Student: The target is a tRNA nuclease CdiA C-terminal domain-containing protein from Prevotella: MYLDSEKSDKFKASTPDGKIEKFAMDVKTIGKTGKYIIKSTLEKASRQGARTVVLMQGTKKMTRQYVERQISLFQQKSPKRARDKMEYVIVVGASGNVHRHKLK

The starting binder is a nanobody, numbered sequentially along its chain: QVQLQESGGGLVQAGGSLRLSCAASAAISSFLTMGWYRQAPGKERAAAAAASRSGNTDAADSVKGRFTISRDNAKNTVYLQMNSLKPEDTAVYYCAALRRGGNFVLYWGQGTQVTVSS

Structure prediction before any mutation:
Amino acid sequence: MYLDSEKSDKFKASTPDGKIEKFAMDVKTIGKTGKYIIKSTLEKASRQGARTVVLMQGTKKMTRQYVERQISLFQQKSPKRARDKMEYVIVVGASGNVHRHKLK
Amino acid sequence: QVQLQESGGGLVQAGGSLRLSCAASAAISSFLTMGWYRQAPGKERAAAAAASRSGNTDAADSVKGRFTISRDNAKNTVYLQMNSLKPEDTAVYYCAALRRGGNFVLYWGQGTQVTVSS
Repeated sequence: MYLDSEKSDKFKASTPDGKIEKFAMDVKTIGKTGKYIIKSTLEKASRQGARTVVLMQGTKKMTRQYVERQISLFQQKSPKRARDKMEYVIVVGASGNVHRHKLK
Repeated sequence: QVQLQESGGGLVQAGGSLRLSCAASAAISSFLTMGWYRQAPGKERAAAAAASRSGNTDAADSVKGRFTISRDNAKNTVYLQMNSLKPEDTAVYYCAALRRGGNFVLYWGQGTQVTVSS
């Protein structure tokens, strides 16, 4: 199972920002909102080995407040194994705004 | 700065196919994520598909199974293969690329029109 089509660069993880560039990164388009949509997305990405998840905004209902609540739920209620692995959530807004959420 | 130029849009009958291209003025291996947003008339711009540098891809539920995103690092180009097109796919399609610097920087193309007639 590969998160990319080439060898992983995770052996080059010398800094937190270097890790964001070198390790498995999951990308998801978010077209709906609900109680646990992003929390569940982060849990699934963590199970697949991702340490950074990029969320592409697919609905205006995916507000900064909604994302922050979902990250908080993930950090408070998701399994420790999932929480301990995730480092960044990056939101790419349809209006051009980019927000980085550092979890660790 | 990085420039992104979309091409491949046009008029197509429902059920048809188009392939959009997004050529970058910098090596696309330097982008963490590249993707396509679209904006239909009277609608908000919304993500349609994305690909991470590590090869992970995703597409919006409304286009899953019909749209496929791919990257060609040698040509510095990202493609969107659009099959089984529907009138509701009519939109301006924008290429976007996310690059890490001191902060994250997002680049946009100018857009290419896709019109799907019934």

Tutor: All structures and binding changes here are computed predictions, not measurements.

Student: Binder Asp58 touches target Lys28 and hydrogen-bonds to Thr29, while binder Arg100 forms salt bridges with target Asp17 and Glu21. Is p.Asp58Glu/p.Arg100Val beneficial, detrimental or neutral?

Tutor: Detrimental, by prediction. The binder shifts, and its Glu58 touches target residues 27–29 without the hydrogen bonds, while Val100 cannot form the salt bridges. Either loss could matter.

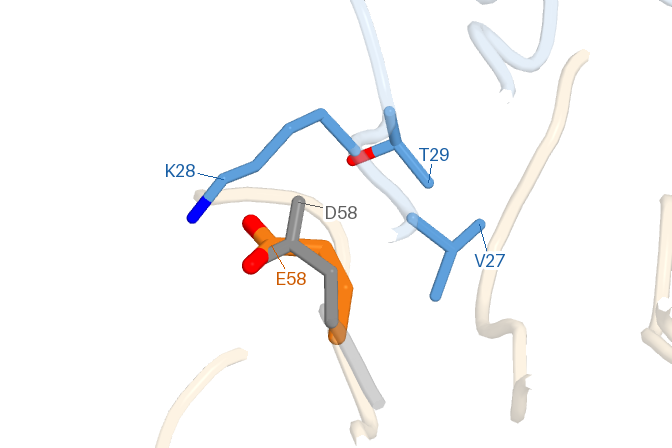
Mutation p.Asp58Glu, with the old side chain gray, the new one orange, and target Val27, Lys28 and Thr29 blue. Only one of the repeated predictions is pictured each time, with dashes for its possible hydrogen bonds; the text goes by what most predictions agree on, which may be fewer bonds.

Student: At the same positions, does p.Asp58Leu/p.Arg100Ser hold onto the target as well as the parent sequence?

Tutor: No, it is predicted to hold far less well. Binder Leu58 touches target Thr29 but has no side-chain hydrogen-bonding group, and Ser100 hardly reaches the target. The binder moves and loses framework contacts too, suggesting wider damage.

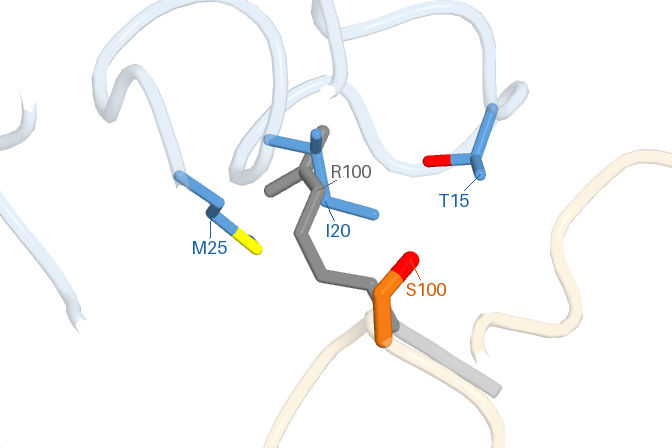
Mutation p.Arg100Ser with target Thr15, Ile20 and Met25.

Student: In the binder's CDR2 loop, Ser52 hydrogen-bonds to the target's Met25 backbone, and Asn56 to target Asp26 and the Val27 backbone. How would you rate p.Ser52Thr/p.Asn56Ser?

Tutor: Beneficial, the prediction says, and it becomes the parent sequence. Binder Thr52 gives up its hydrogen bond but lies against target Met25, Asp26 and Val27, while Ser56 keeps both bonds. An added methyl beside a shorter neighbor may fit this strand better.

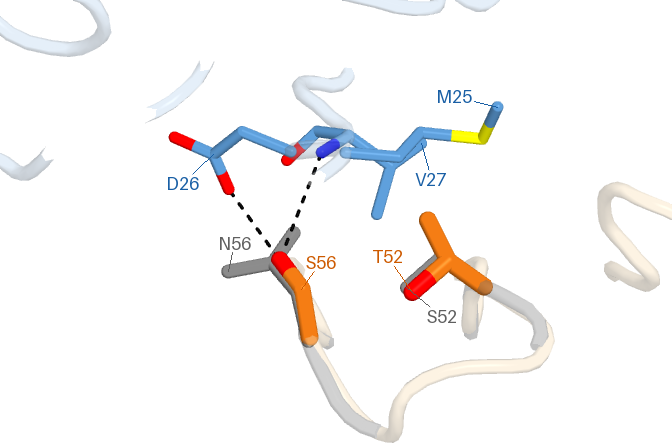
Mutations p.Ser52Thr/p.Asn56Ser with target Met25, Asp26 and Val27.

Student: Which label fits p.Thr52Val/p.Phe104Gly? It replaces that threonine and a CDR3 ring resting on target Ile90, Val98 and Arg100.

Tutor: Neutral in the model, so the parent sequence stays. Binder Val52 touches target Met25, Val27 and Val54, while Gly104 only grazes target Val98. The binder shifts and gains contacts elsewhere, perhaps offsetting the missing ring.

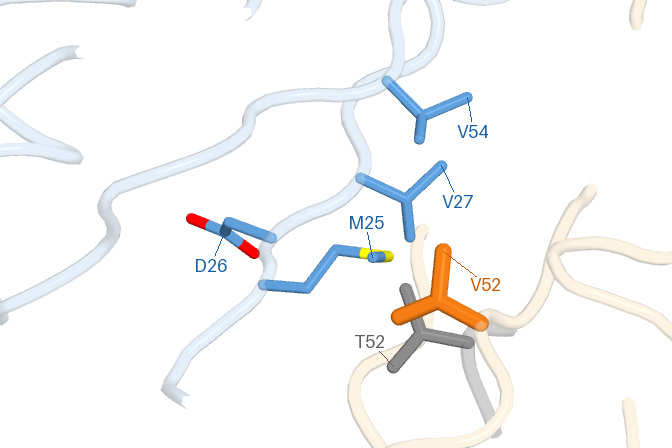
Mutation p.Thr52Val with target Met25, Asp26, Val27 and Val54.

Student: Does p.Ser54Asn/p.Phe104Leu hold on as well? It changes the same ring, plus a binder serine that just brushes target Met25.

Tutor: Yes, and even better by prediction, so both mutations carry forward. Binder Asn54 hydrogen-bonds to the target's Met25 backbone, and Leu104 keeps the ring's partners while adding target Ile20. Asparagine's reach or leucine's flexible hydrophobic shape could be responsible.

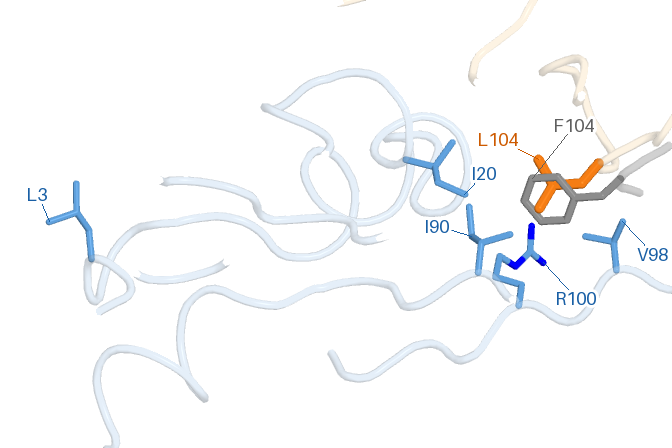
Mutation p.Phe104Leu with target Ile20, Ile90, Val98 and Arg100.

Student: Rate p.Leu32Gln/p.Ser56Phe. Binder Leu32, in CDR1, rests on target Met25, and Ser56 bonds to target Asp26 and Val27.

Tutor: Very harmful, most likely: the model finds no reliable placement, so new contacts are unknown. Phenylalanine cannot make serine's side-chain hydrogen bonds and may crowd the strand.

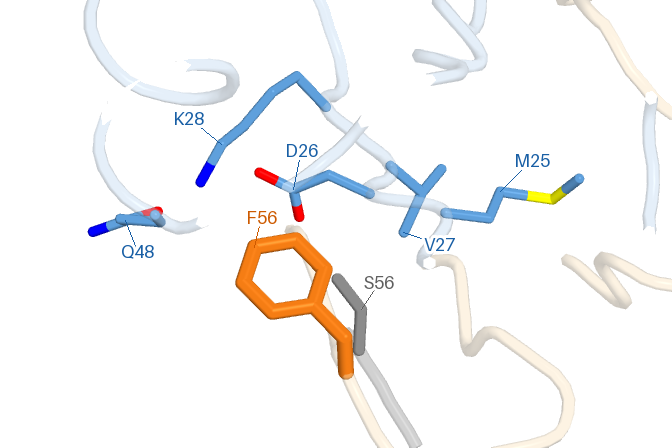
Mutation p.Ser56Phe overlaid on the parent's pose, with target Met25, Asp26, Val27 and Lys28.

Student: Binder Ala50 sits against target Val27 and Met56, and Asn54 bonds to target Met25. Choose a label for p.Ala50Tyr/p.Asn54Asp.

Tutor: Strongly detrimental, as modelled. Binder Tyr50 touches target Met56 and hydrogen-bonds to Thr29, but Asp54 has no stable partner. The framework loses contacts with target Gly58, Val92 and Ala94, so the bulky tyrosine may be levering the binder out of position.

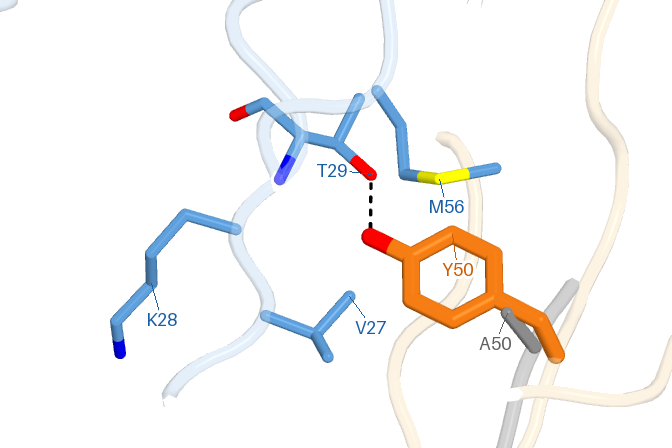
Mutation p.Ala50Tyr with target Val27, Lys28, Thr29 and Met56.

Student: Does p.Asp58Phe/p.Leu104Glu still hold on? Binder Asp58 bonds to target Thr29, and Leu104 covers the patch around target Ile90 and Val98.

Tutor: It is expected to hold far less well, with no trustworthy bound arrangement. Plausibly both sites are mismatched, with a ring replacing hydrogen bonds and a charge facing mostly hydrophobic residues.

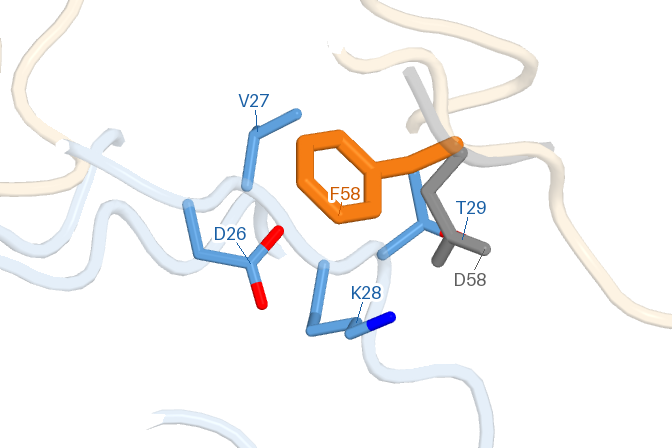
Mutation p.Asp58Phe overlaid on the parent's pose, with target Asp26 through Thr29.

Student: How about p.Asp58Pro/p.Leu106Ile? Besides that aspartate, it changes a CDR3 leucine lying on target Val92, Gly96 and Val98.

Tutor: Very harmful, by prediction, and the binder's position is too uncertain to assign contacts. Proline removes the carboxylate and constrains the backbone, which may suffice, so isoleucine cannot be judged separately.

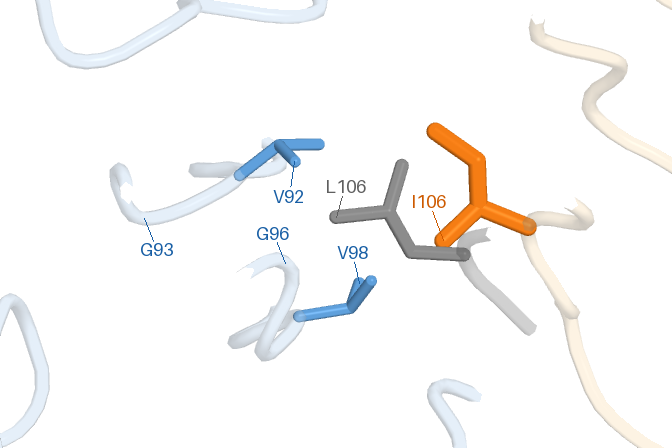
Mutation p.Leu106Ile with target Val92, Gly93, Gly96 and Val98.

Student: Binder Asp58 and the backbone of Ala59 both hydrogen-bond to target Thr29. Which label suits p.Asp58Glu/p.Ala59Trp?

Tutor: Strongly detrimental in the model. Binder Glu58 gains a salt bridge with target Lys28, but Trp59 makes no lasting contact, and neither hydrogen-bonds to Thr29. Packing elsewhere also thins. Apparently the new charge pair cannot repay those losses.

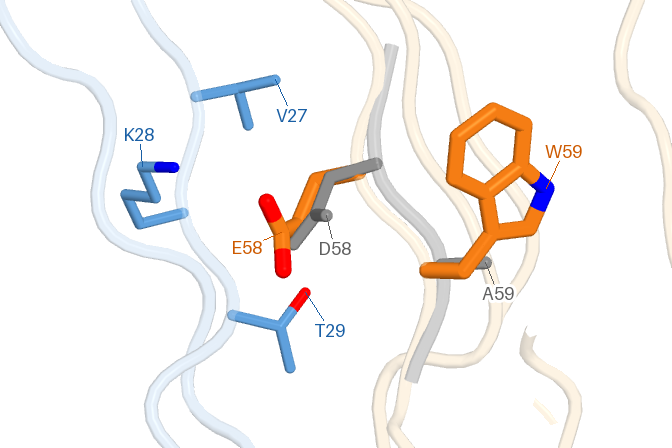
Mutations p.Asp58Glu/p.Ala59Trp with target Val27, Lys28 and Thr29.

Student: Binder Thr33 touches target Met56, and in this parent sequence binder Arg100 simply leans on target Glu21. Does p.Thr33Met/p.Arg100Tyr hold on as well?

Tutor: Yes, about as well by prediction, and it is not kept. Binder Met33 reaches target Val54, Met56 and Val92, while Tyr100 spreads over target Thr15, Gly18, Ile20 and Glu21. The contacts do not explain why this extra packing brings no gain.

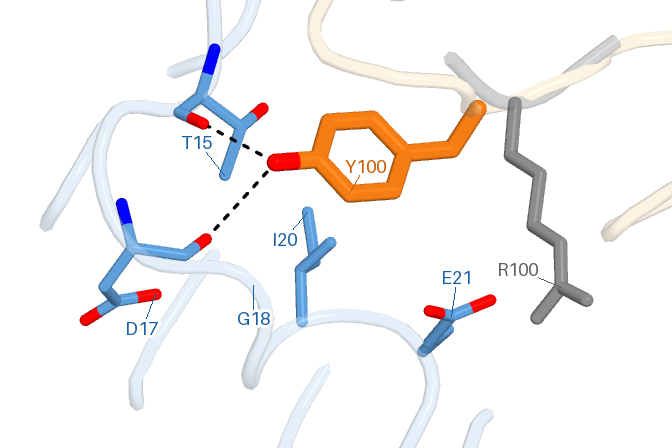
Mutation p.Arg100Tyr with target Thr15, Gly18, Ile20 and Glu21.

Student: Rate p.Leu32Lys/p.Ser56Tyr, which replaces the leucine on target Met25 and the serine bonded to target Asp26 and Val27.

Tutor: Very harmful, the model suggests. Binder Lys32 still touches target Met25, but Tyr56 loses both bonds and meets target Lys10 instead. As with phenylalanine, a large ring seems unsuited to binder position 56.

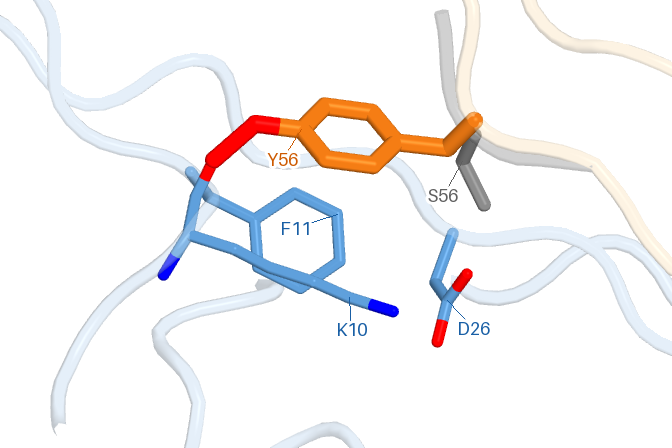
Mutation p.Ser56Tyr with target Lys10, Phe11 and Asp26.

Student: Binder Ala59 bonds to target Thr29, and binder Arg100 touches target Glu21. Is p.Ala59Phe/p.Arg100His beneficial, detrimental or neutral?

Tutor: Neutral, as computed, leaving the parent sequence unchanged. Binder His100 touches target Ile20 and hydrogen-bonds to Glu21. Phe59 keeps the bond to target Thr29, probably because it comes from the backbone, although the tryptophan variant shows this is not guaranteed.

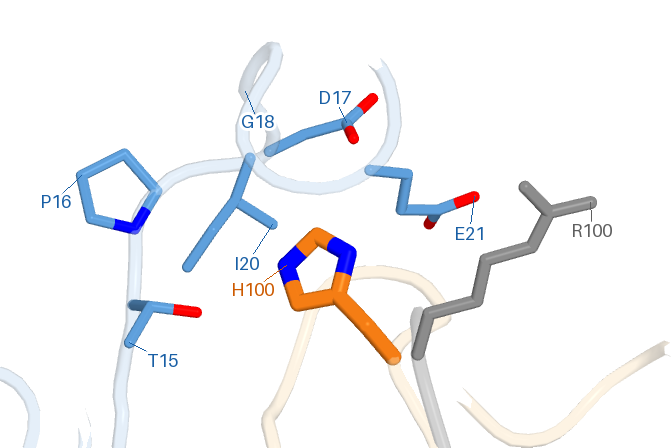
Mutation p.Arg100His with target Asp17, Ile20 and Glu21.

Student: Binder Leu32 contacts target Met25, and binder Leu98 contacts target Val98. Does p.Leu32Gly/p.Leu98Phe hold on as before?

Tutor: No, predicted binding is far weaker, and no dependable complex emerges. Glycine may loosen CDR1, or phenylalanine may overfill its space, but there are no contacts to decide between these.

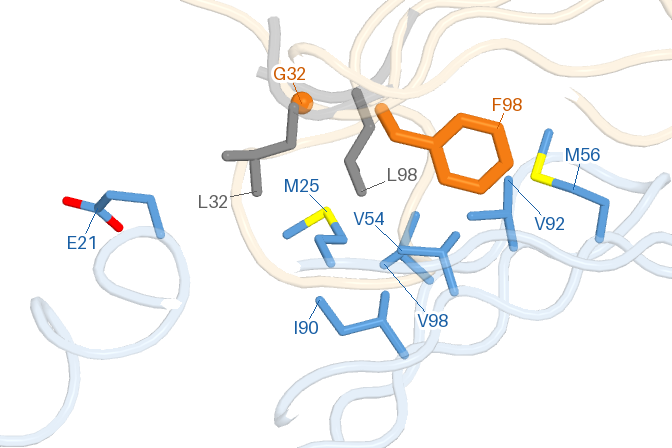
Mutations p.Leu32Gly/p.Leu98Phe overlaid on the parent's pose, with target Met25, Val54, Val92 and Val98.

Student: How do you rate p.Thr57Asp/p.Asp58Asn? Binder Thr57 skims target Val27, and Asp58 engages target Lys28 and Thr29.

Tutor: Harmful, by prediction. Binder Asp57 remains marginal and Asn58 keeps the hydrogen bonds, though binder Thr33 loses target Met56. Position 58 may need its negative charge near target Lys28, or the new charge at 57 may be unfavorable.

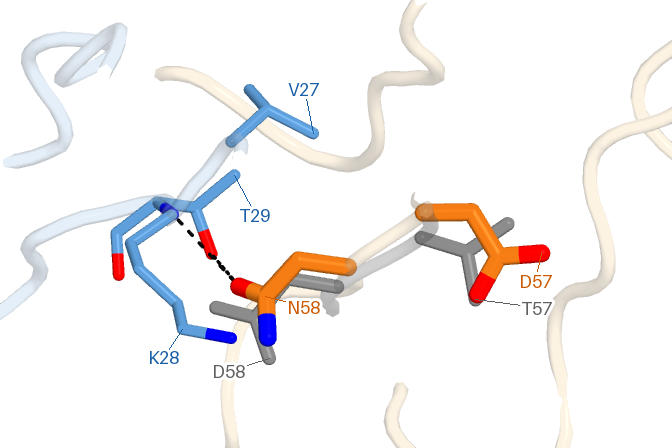
Mutations p.Thr57Asp/p.Asp58Asn with target Val27, Lys28 and Thr29.

Student: Choose a label for p.Leu32Lys/p.Thr33Val, where the old residues touch target Met25 and Met56, respectively.

Tutor: Beneficial in the model, and both are kept. Binder Lys32 stays on target Met25, Val33 touches target Val54 as well as Met56, and Leu104 gains target His99. Swapping a hydroxyl for a methyl plausibly suits this hydrophobic patch, though neither mutation is isolated. Lysine's presence here also points to tyrosine as the trouble in p.Leu32Lys/p.Ser56Tyr.

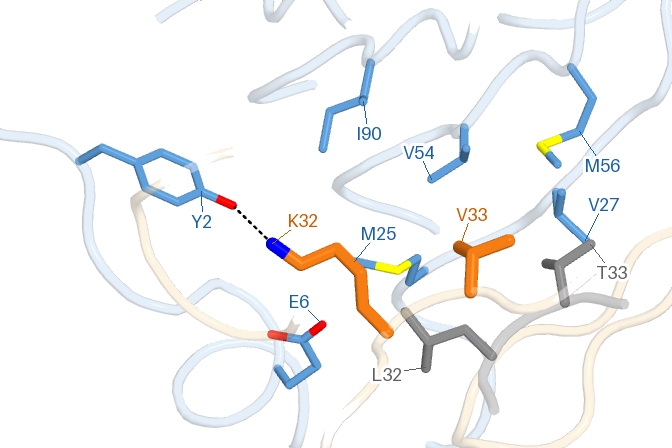
Mutations p.Leu32Lys/p.Thr33Val with target Met25, Val27, Val54 and Met56.

Student: Which design is best overall?

Tutor: The one carrying p.Leu32Lys/p.Thr33Val/p.Ser52Thr/p.Ser54Asn/p.Asn56Ser/p.Phe104Leu. It has a confidently modelled interface and is predicted to bind far better than the start: QVQLQESGGGLVQAGGSLRLSCAASAAISSFKVMGWYRQAPGKERAAAAAATRNGSTDAADSVKGRFTISRDNAKNTVYLQMNSLKPEDTAVYYCAALRRGGNLVLYWGQGTQVTVSS

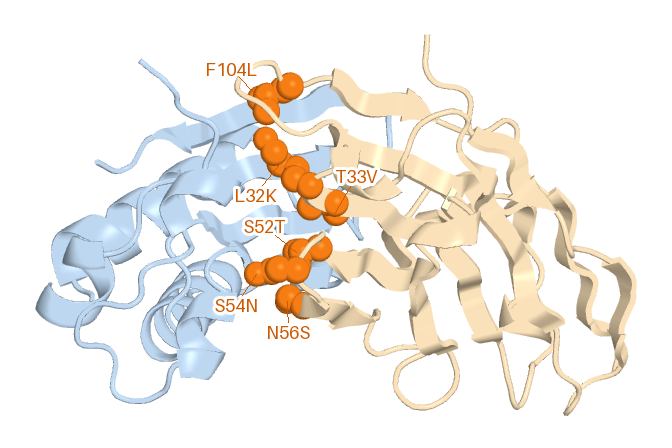
The final complex, with the target pale blue, the binder pale orange and the changed side chains as orange spheres.

Student: What does this target want from a binder?

Tutor: Along the target's Met25–Thr29 strand, the predictions favor compact binder residues: Ala50 and Thr52 for packing, Ser56 to bond with target Asp26, and Asp58 to bond with target Thr29, helped by the binder's backbone at 59 and 60. Every variant replacing Asp58 fares worse, though each carries a second mutation.

They also favor moderate hydrophobic side chains: binder Val33 on target Val54 and Met56, and binder Leu98, Leu104 and Leu106 around target Val98. Framework Tyr37, Ala47 and Trp108 extend the interface but are untested. Binder position 100 accepts tyrosine or histidine, and 32 accepts leucine or lysine.

The predictions argue against large rings at binder positions 50 and 56 and, less certainly, a ring at 98 or negative charge at 104. Overall, they favor small refinements of fit that preserve the hydrogen bonds to target Asp26 and Thr29.